Antibody substitutions against a DUF4224 domain-containing protein

The target is a DUF4224 domain-containing protein from Burkholderiaceae, and the sequence used here may be just one domain of it. The site combines its N-terminal loop with neighbouring helices and loop residues. Every structure and binding effect described here is a computed prediction, not a measurement.

Target: MSFKILTEDQLEQITGKKRYSAQVAWFRETFGAEPALRANGSIVMTQSAFEQLLLKRLGIETKPADLRDEPRPPVYPVHKKQR

Starting antibody Fv: VH: EVQLVESGGGLVQPGGSLRLSCAASGFTFGNYQMNWVRQAPGKGLEWVGEILYLLLLGTTHYAESVKGRFTISRDDSKNSLYLQMNSLKTEDTAVYYCARESNGYGLPGFSSYGLDPWGQGTTVTVSS VL: DIVMTQTPLSLSVTPGQPASISCKSSQSDFEYLDDLGLNWVLQKPGQSPQRLIYEASNRASGVPDRFSGSGSGTDFTLKISRVEAEDVGVYYCMQSVVTDTFGQGTKLEIK

Structure prediction before any mutation:
């Protein structure tokens, strides 16, 4: 399971948008998802969370638990552990 | 055995271009994020950039010192990683390593456990 | 941008004695993720770098149990309980939560 964070460069490549609000709108329109945000409005999203959004949209089933991570929302509050 | 082998290093003048290759074997290359890391003579390690695997749209990210001049690409059918270096500067003189972003399962989506393995490196010298 | 600061930058150790290397990050974006992304890398003389410790405290395959990592948040430590001649080289910490950011390195020598 990957907790590595998507960079601003990677989010720009994914969404085709430079502005943070436009990136958020892209996720909303594309996946029906509201990404977690930093105080400055930038998206906080792990590679794993984005992969799960892509798999779901592409109709690729998340298959038996022995072959996949359990779905987790991309929530990384500063004071809470995610394991 | 898991192995990475870099090639394509050499001597080039400032302003020139060079393309490095990294041949991968012993693992499913297309499932892994890949990185370039360099080491200037007598200096420490400096991350150059990364490229994600196809499910993550093959997106890239670069160190500021090389952004706009260097391009990372991959060809999963050839198990190969590439670094295209343009507008080279003397400060780009270094040994260049490719390195695999390790993960817990070898499957897509399991990455971020550091860099393992590393290649042997290929030397780039940018000099007048 | 995160900066990883190692101390000391150079260390000369009598064989059989312990060694300790500190790594401090300039910031913590996600406190619990910082531990998961903290690595130690060893570069022996004339060799490529190799992974030593991942997730702050887990030894990579084949790494002797005299190596241990500890710490959390912004402060991390690599310890060698008994230095051997084969341990000479440069030790780097690396933070990988966002990108792969290296410390300056600590050169370990035998005296």

Numbering is sequential along each chain. Antibody residues are marked VH or VL, and unmarked residues belong to the target. Each candidate is built on and compared with the incumbent, the best design so far.

In the starting model, the leucines of CDR-H2 rest against the helix bearing Gln47, Phe50 and Glu51, while nearby VH framework residues reach Thr7, Asp9, Gln10 and Gln13. CDR-H3 and the VL loops hold the N-terminal segment, where Lys4 has partners in both chains.

Candidate 1 combines VH L55V and VH L56Y in CDR-H2. VH Leu55 lies against Glu51 and the target's own Leu55, and VH Leu56 against Gln47 and Glu51. The candidate ranks lower. It has no reliable modelled placement, so its contacts are unknown. A shorter valine may lose reach, or a tyrosine ring may fit the helix poorly.

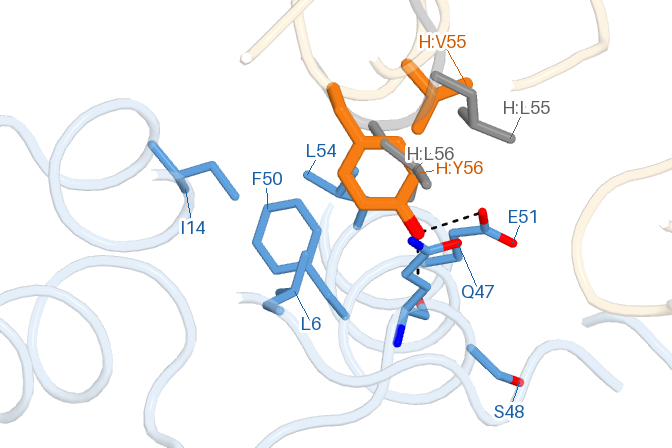
VH L55V and VH L56Y are shown near Gln47, Phe50 and Glu51, with old side chains in gray, new ones in orange and target residues in blue. Throughout, dashed lines are the polar contacts of just the one model drawn; the discussion ignores those that don't recur across predictions.

Candidate 2 carries VH G109P in CDR-H3 and VL D29E in CDR-L1. The glycine grazes Met1, and the aspartate has no consistent partner. This pair ranks higher and becomes the incumbent. In a shifted pose, VL Glu29 forms a salt bridge with Arg38 and lies against His79, while VH Pro109 only brushes Asp69. VH Tyr113 also gains packing against Phe3 and a hydrogen bond to its backbone. Glutamate's extra methylene plausibly brings its charge within reach of Arg38, and proline may steady the loop, but their contributions cannot be separated.

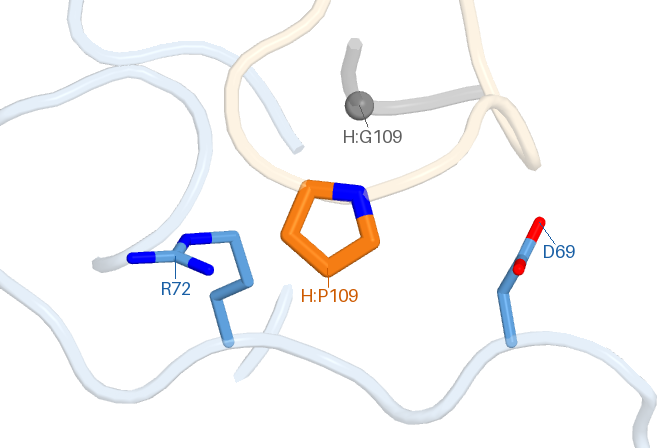
VH G109P is shown with Asp69 and Arg72, the old binder overlaid on the new pose.

Candidate 3 makes VH L52Q and VH L107Y. In CDR-H2, VH Leu52 sits against Gln10 and Gln47, while VH Leu107 in CDR-H3 just reaches Met1. The result ranks far lower, and the model cannot place it with confidence. A polar amide may be a poor replacement for a leucine that contacts both helices, though the bulkier tyrosine could also be responsible.

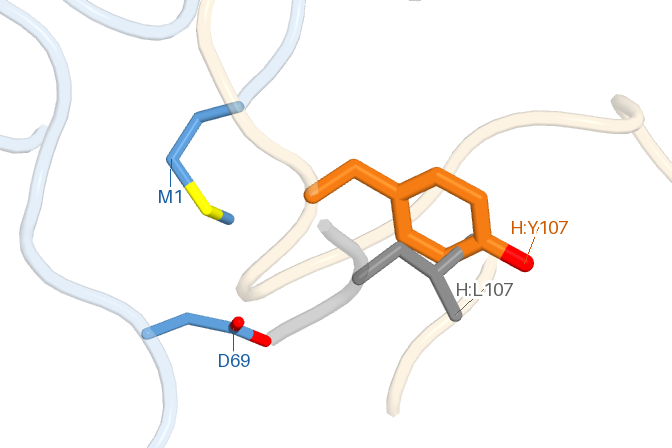
VH L107Y is shown with Met1 and Asp69, the variant overlaid on the earlier pose.

In candidate 4, VH L55Q replaces the leucine lying on Glu51 and target Leu55, and VH P109N replaces the proline brushing Asp69. It ranks lower than the incumbent. VH Gln55 only skims Glu51 and Leu54, whereas VH Asn109 makes fuller contact with Asp69. Reduced packing on the helix or a looser CDR-H3 may outweigh that added contact.

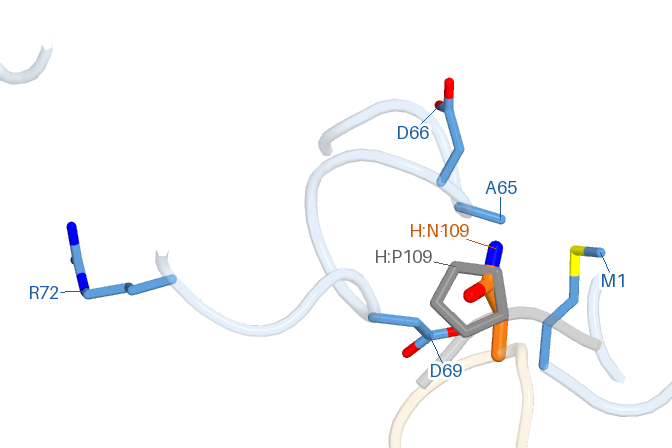
VH P109N is shown with Met1, Asp66, Asp69 and Arg72.

Candidate 5 introduces VH G106R in CDR-H3 and VL D100R in CDR-L3. The glycine has a glancing contact with Met1, and the aspartate forms a salt bridge with Lys4. Together the substitutions rank far lower, leaving no dependable pose to inspect. Putting a positive charge where Lys4 had an acidic partner is a likely cost, although the loop may also need its small, flexible glycine.

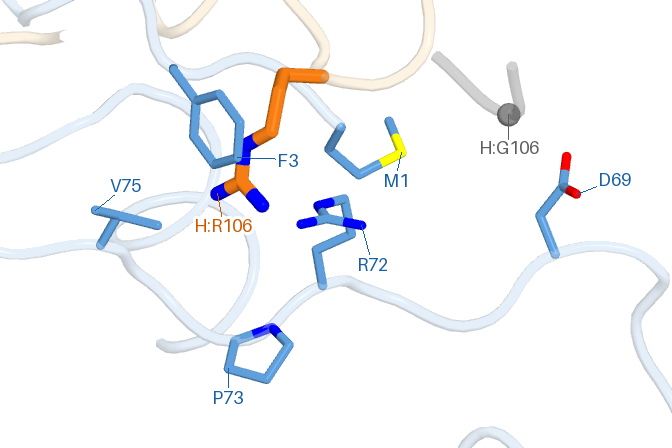
VH G106R is shown with Met1, Phe3, Asp69 and Arg72, the variant overlaid on the earlier pose.

Candidate 6 changes CDR-H3 with VH E101D and VH G106L. VH Glu101 both lies against Lys4 and pairs with its charge, while VH Gly106 grazes Met1. This design ranks lower. VH Asp101 keeps the salt bridge without the packing, and VH Leu106 scarcely reaches Glu51. The pose moves, and VL Glu29 loses its bridge to Arg38. Keeping a charge while shortening its side chain may disturb the fit elsewhere, as may replacing the glycine.

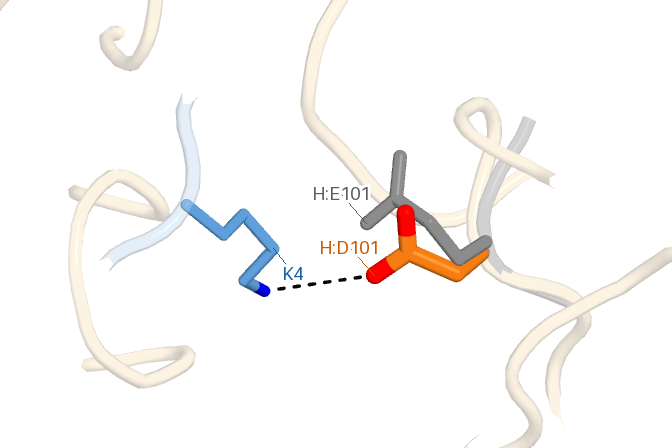
VH E101D is shown with Lys4, the old binder overlaid on the new pose.

Candidate 7 pairs VH Y53R with VH T59P in CDR-H2. The tyrosine hydrogen-bonds to Glu51, and the threonine rests on Gln10 and Gln13. It ranks far higher, so both substitutions join the incumbent. VH Arg53 makes a salt bridge with Glu51, and VH Pro59 adds Ile14 to the threonine's contacts. As the pose shifts, VH Leu55 leaves target Leu55 and VH Tyr105 leaves Glu51. A complementary charge and a nonpolar ring against isoleucine could each explain the gain.

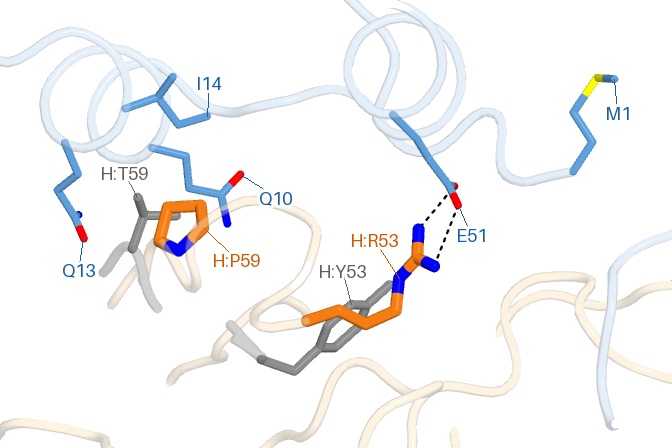
VH Y53R and VH T59P are shown with Gln10, Gln13, Ile14 and Glu51.

Candidate 8 has VH N31Q in CDR-H1 and VH N103H in CDR-H3. The first asparagine has no regular target contact, and the second lightly touches Met1. The candidate ranks about level with the incumbent, which stays. Neither new residue engages the target steadily. In a shifted pose, VL Phe30 gains Pro77, VL Val97 and VL Val98 lose their backbone hydrogen bonds to Ile5 and Lys4, and VL Val98 no longer rests on Ile5. These contacts do not readily explain the unchanged rank.

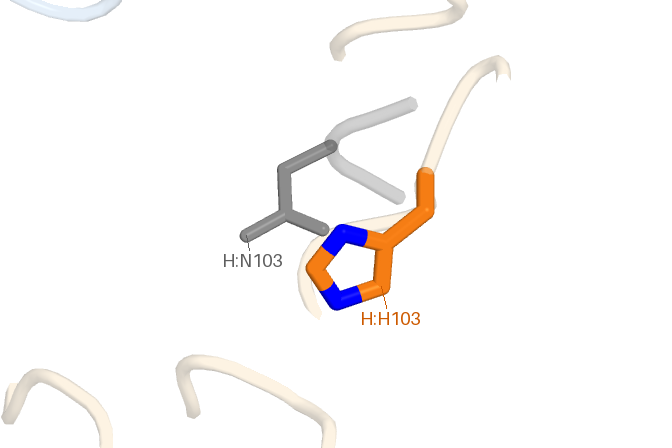
VH N103H is shown with the old binder overlaid on the new pose and no target residue near enough to draw.

Candidate 9 brings VH Q33T to CDR-H1 and VL T99W to CDR-L3. The glutamine hydrogen-bonds to Gln47, and the threonine skims Lys4 and Thr7. This one ranks far lower. VH Thr33 hardly reaches Gln47, while VL Trp99 lies on Thr7. The shifted pose pairs VH Glu50 with Lys4 and returns VH Leu55 to target Leu55. It costs the VH Tyr113 hydrogen bond to Phe3, along with packing of VH Glu101 on Lys4 and VL Glu29 on Arg38. Threonine may be too short, or tryptophan may crowd its neighbours.

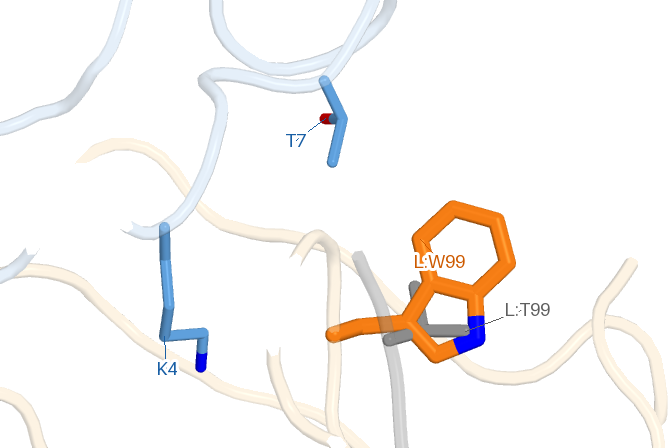
VL T99W is shown with Lys4 and Thr7.

Candidate 10 combines VH L56F with VL Y32E. VH Leu56 now covers Gln47, Phe50 and Glu51, while VL Tyr32 in CDR-L1 has no lasting target contact. The pair ranks far lower. Yet VH Phe56 keeps those contacts and adds Leu54, VH Tyr105 meets Glu51, and VL Leu36 meets Phe3. VL Glu32 stays unengaged. The contacts do not explain the drop, a reminder that more touching need not mean a better fit.

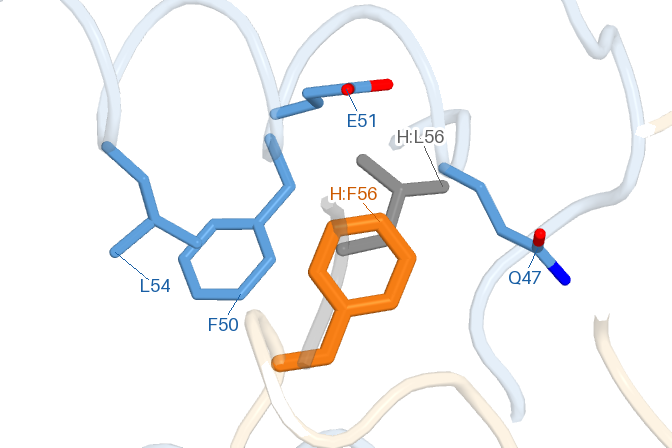
VH L56F is shown with Gln47, Phe50, Glu51 and Leu54.

Candidate 11 makes VL D35E in CDR-L1 and VL V97P in CDR-L3. The aspartate has no steady partner on the target, while the valine's backbone hydrogen-bonds to that of Ile5. It ranks far lower, and its placement is uncertain. Proline lacks an amide hydrogen and restricts backbone angles, so it may disrupt this pairing, although the other substitution cannot be cleared.

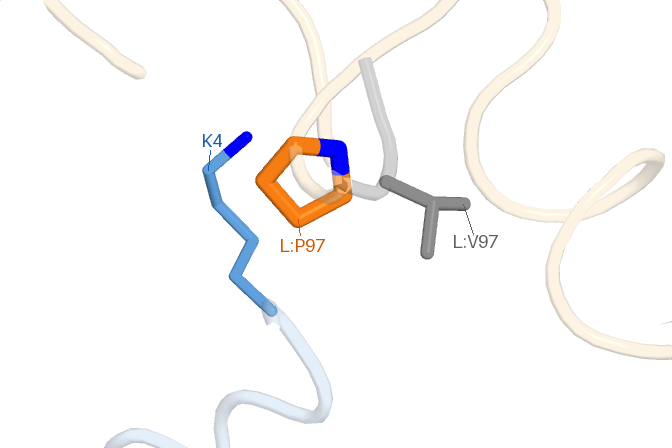
VL V97P is shown with Lys4, the variant overlaid on the earlier pose.

In candidate 12, VH Q33H replaces the glutamine bonded to Gln47, and VH P108Y replaces a CDR-H3 proline with no consistent contact. The design ranks far lower. Histidine keeps the hydrogen bond, and tyrosine reaches Leu67. In the altered pose, VH Glu50 pairs with Lys4, VH Leu55 meets target Leu55, and VH Phe110 bonds backbone to backbone with Ser2. However, VH Leu56 loses Gln47, VH Glu101 loses its packing on Lys4, and VH Tyr113 loses its hydrogen bond to Phe3. A reshaped CDR-H3 may be trading useful contacts for less useful ones.

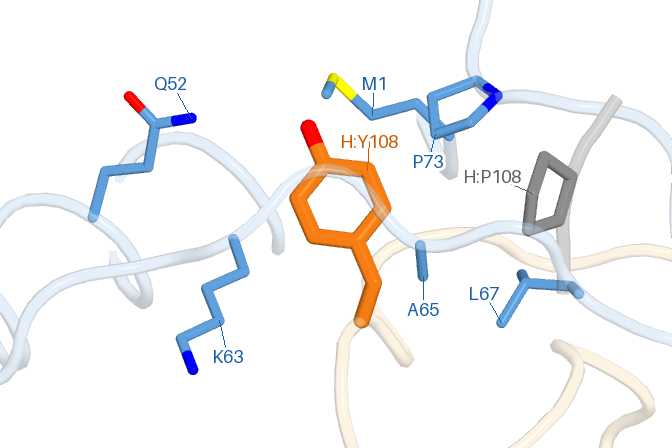
VH P108Y is shown with Met1, Ala65, Leu67 and Pro73, the old binder overlaid on the new pose.

Candidate 13 couples the reversion VH P59T with VH Y113Q in CDR-H3. The proline touches Gln10, Gln13 and Ile14, and the tyrosine lies along Ser2, Phe3 and Lys4 while bonding to the Phe3 backbone. The combination ranks far lower. VH Thr59 misses Ile14, and VH Gln113 bonds to the backbone of Phe3 and Lys4 but packs only against Phe3. The pose shifts, bringing VH Gln33 to Lys4, VH Leu57 to Ile14 and VH Asn103 to the Met1 backbone, while VL Val98 comes off Ile5. The new contacts apparently cannot make up for losing one or both rings.

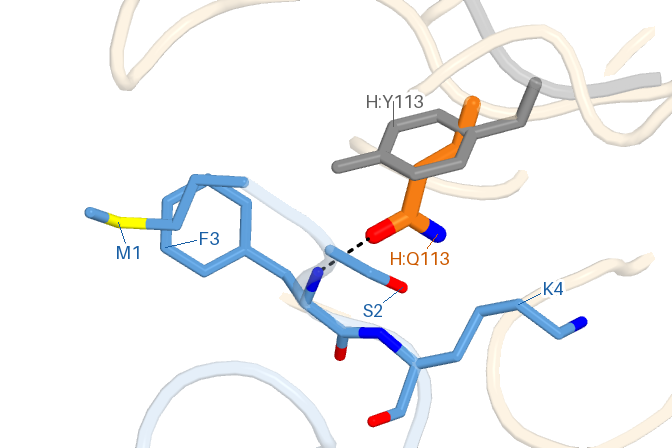
VH Y113Q is shown with Met1, Ser2, Phe3 and Lys4.

Candidate 14 carries VH L56M and VH S111I. The leucine contacts Gln47, Phe50 and Glu51, and the CDR-H3 serine grazes Met1. Against the incumbent it ranks far lower. Methionine gives up Glu51, and isoleucine settles against Met1. With the pose displaced, VH Gln33 gains Lys4, but VH Tyr113 loses its hydrogen bond and its packing on Phe3 and Lys4. Added bulk near Met1 may dislodge that tyrosine, or methionine may fit the helix less well.

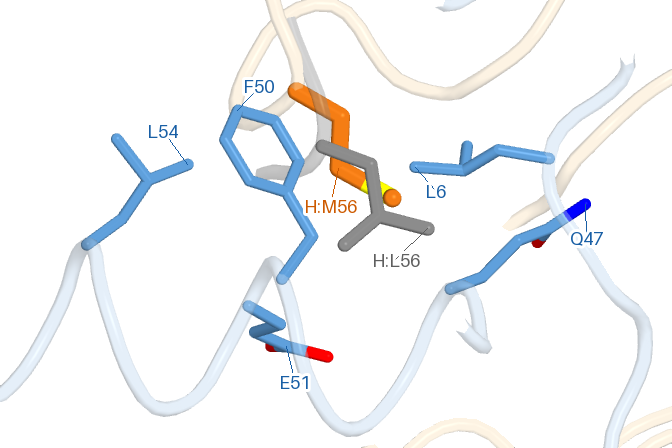
VH L56M is shown with Gln47, Phe50, Glu51 and Leu54.

Candidate 15 pairs VH P59T with VL D35S, replacing the proline on Gln10, Gln13 and Ile14 and an aspartate without steady target contact. It ranks far lower. Threonine again misses Ile14, and the serine finds no regular partner. In the shifted pose, VH Gln33 meets Lys4 and VH Tyr105 meets Glu51, while VL Glu29 loses packing on Arg38. Two large drops sharing this reversion suggest that VH Pro59 matters, though neither isolates it.

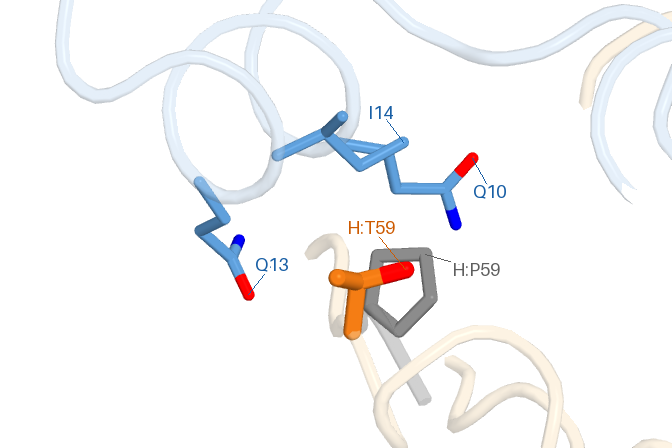
VH P59T is shown with Gln10, Gln13 and Ile14.

Candidate 16 makes VH Y32F in CDR-H1 and VH G104E in CDR-H3. The tyrosine has no persistent contact, and the glycine shares a backbone hydrogen bond with Met1. This candidate ranks lower. VH Phe32 remains unengaged, and VH Glu104 merely brushes Met1. The pose moves, adding VH Gln33 on Lys4 and VH Tyr105 on Glu51 but removing the packing of VL Glu29 on Arg38 and VL Val98 on Ile5. Glycine may allow a backbone shape that the Met1 bond needs.

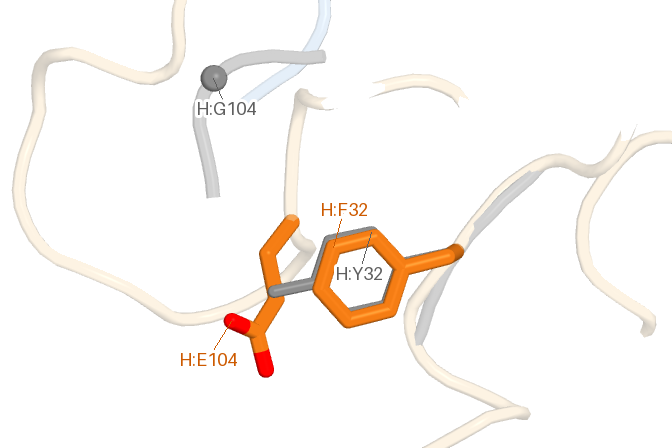
VH G104E and VH Y32F are shown with the old binder overlaid on the new pose and no target residue near enough to draw.

The best design overall is candidate 7, carrying VH Y53R, VH T59P, VH G109P and VL D29E. It ranks far higher than the start, and its interface is predicted with confidence.

Final Fv: VH: EVQLVESGGGLVQPGGSLRLSCAASGFTFGNYQMNWVRQAPGKGLEWVGEILRLLLLGPTHYAESVKGRFTISRDDSKNSLYLQMNSLKTEDTAVYYCARESNGYGLPPFSSYGLDPWGQGTTVTVSS VL: DIVMTQTPLSLSVTPGQPASISCKSSQSEFEYLDDLGLNWVLQKPGQSPQRLIYEASNRASGVPDRFSGSGSGTDFTLKISRVEAEDVGVYYCMQSVVTDTFGQGTKLEIK

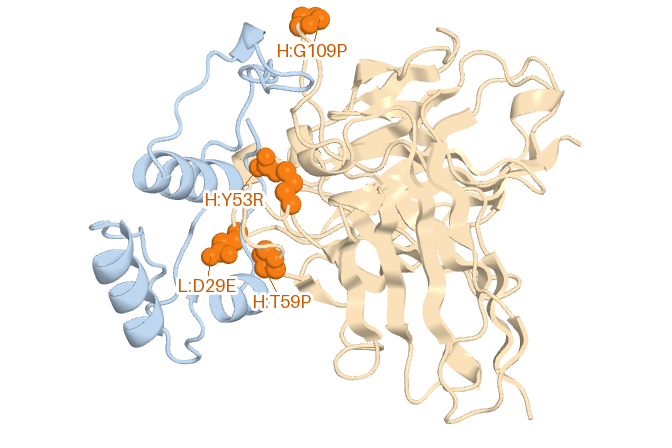
The final complex is shown with the target in pale blue, the binder in pale orange and side chains that differ from the start as orange spheres.

For this target, the predictions favor complementary charges with enough reach: VH Arg53 for Glu51, VL Glu29 for Arg38, and VH Glu101 with VL Asp100 for Lys4. On the helices they favor leucines at VH 52, 55 and 56, proline at VH 59 against Ile14, and glutamine at VH 33 for Gln47. Along the N-terminal loop they favor the aromatic VH Tyr113 and the backbone hydrogen bonds of VH Gly104 and CDR-L3. The VH framework contacts with Thr7, Asp9 and Gln13 persist but are untested.

Because substitutions come in pairs, each preference is an inference. With that caution, the predictions argue against a positive charge facing Lys4, proline in the backbone pairing with Ile5, resizing the tested CDR-H2 leucines or making them polar, and adding bulk to CDR-H3 that displaces its existing contacts.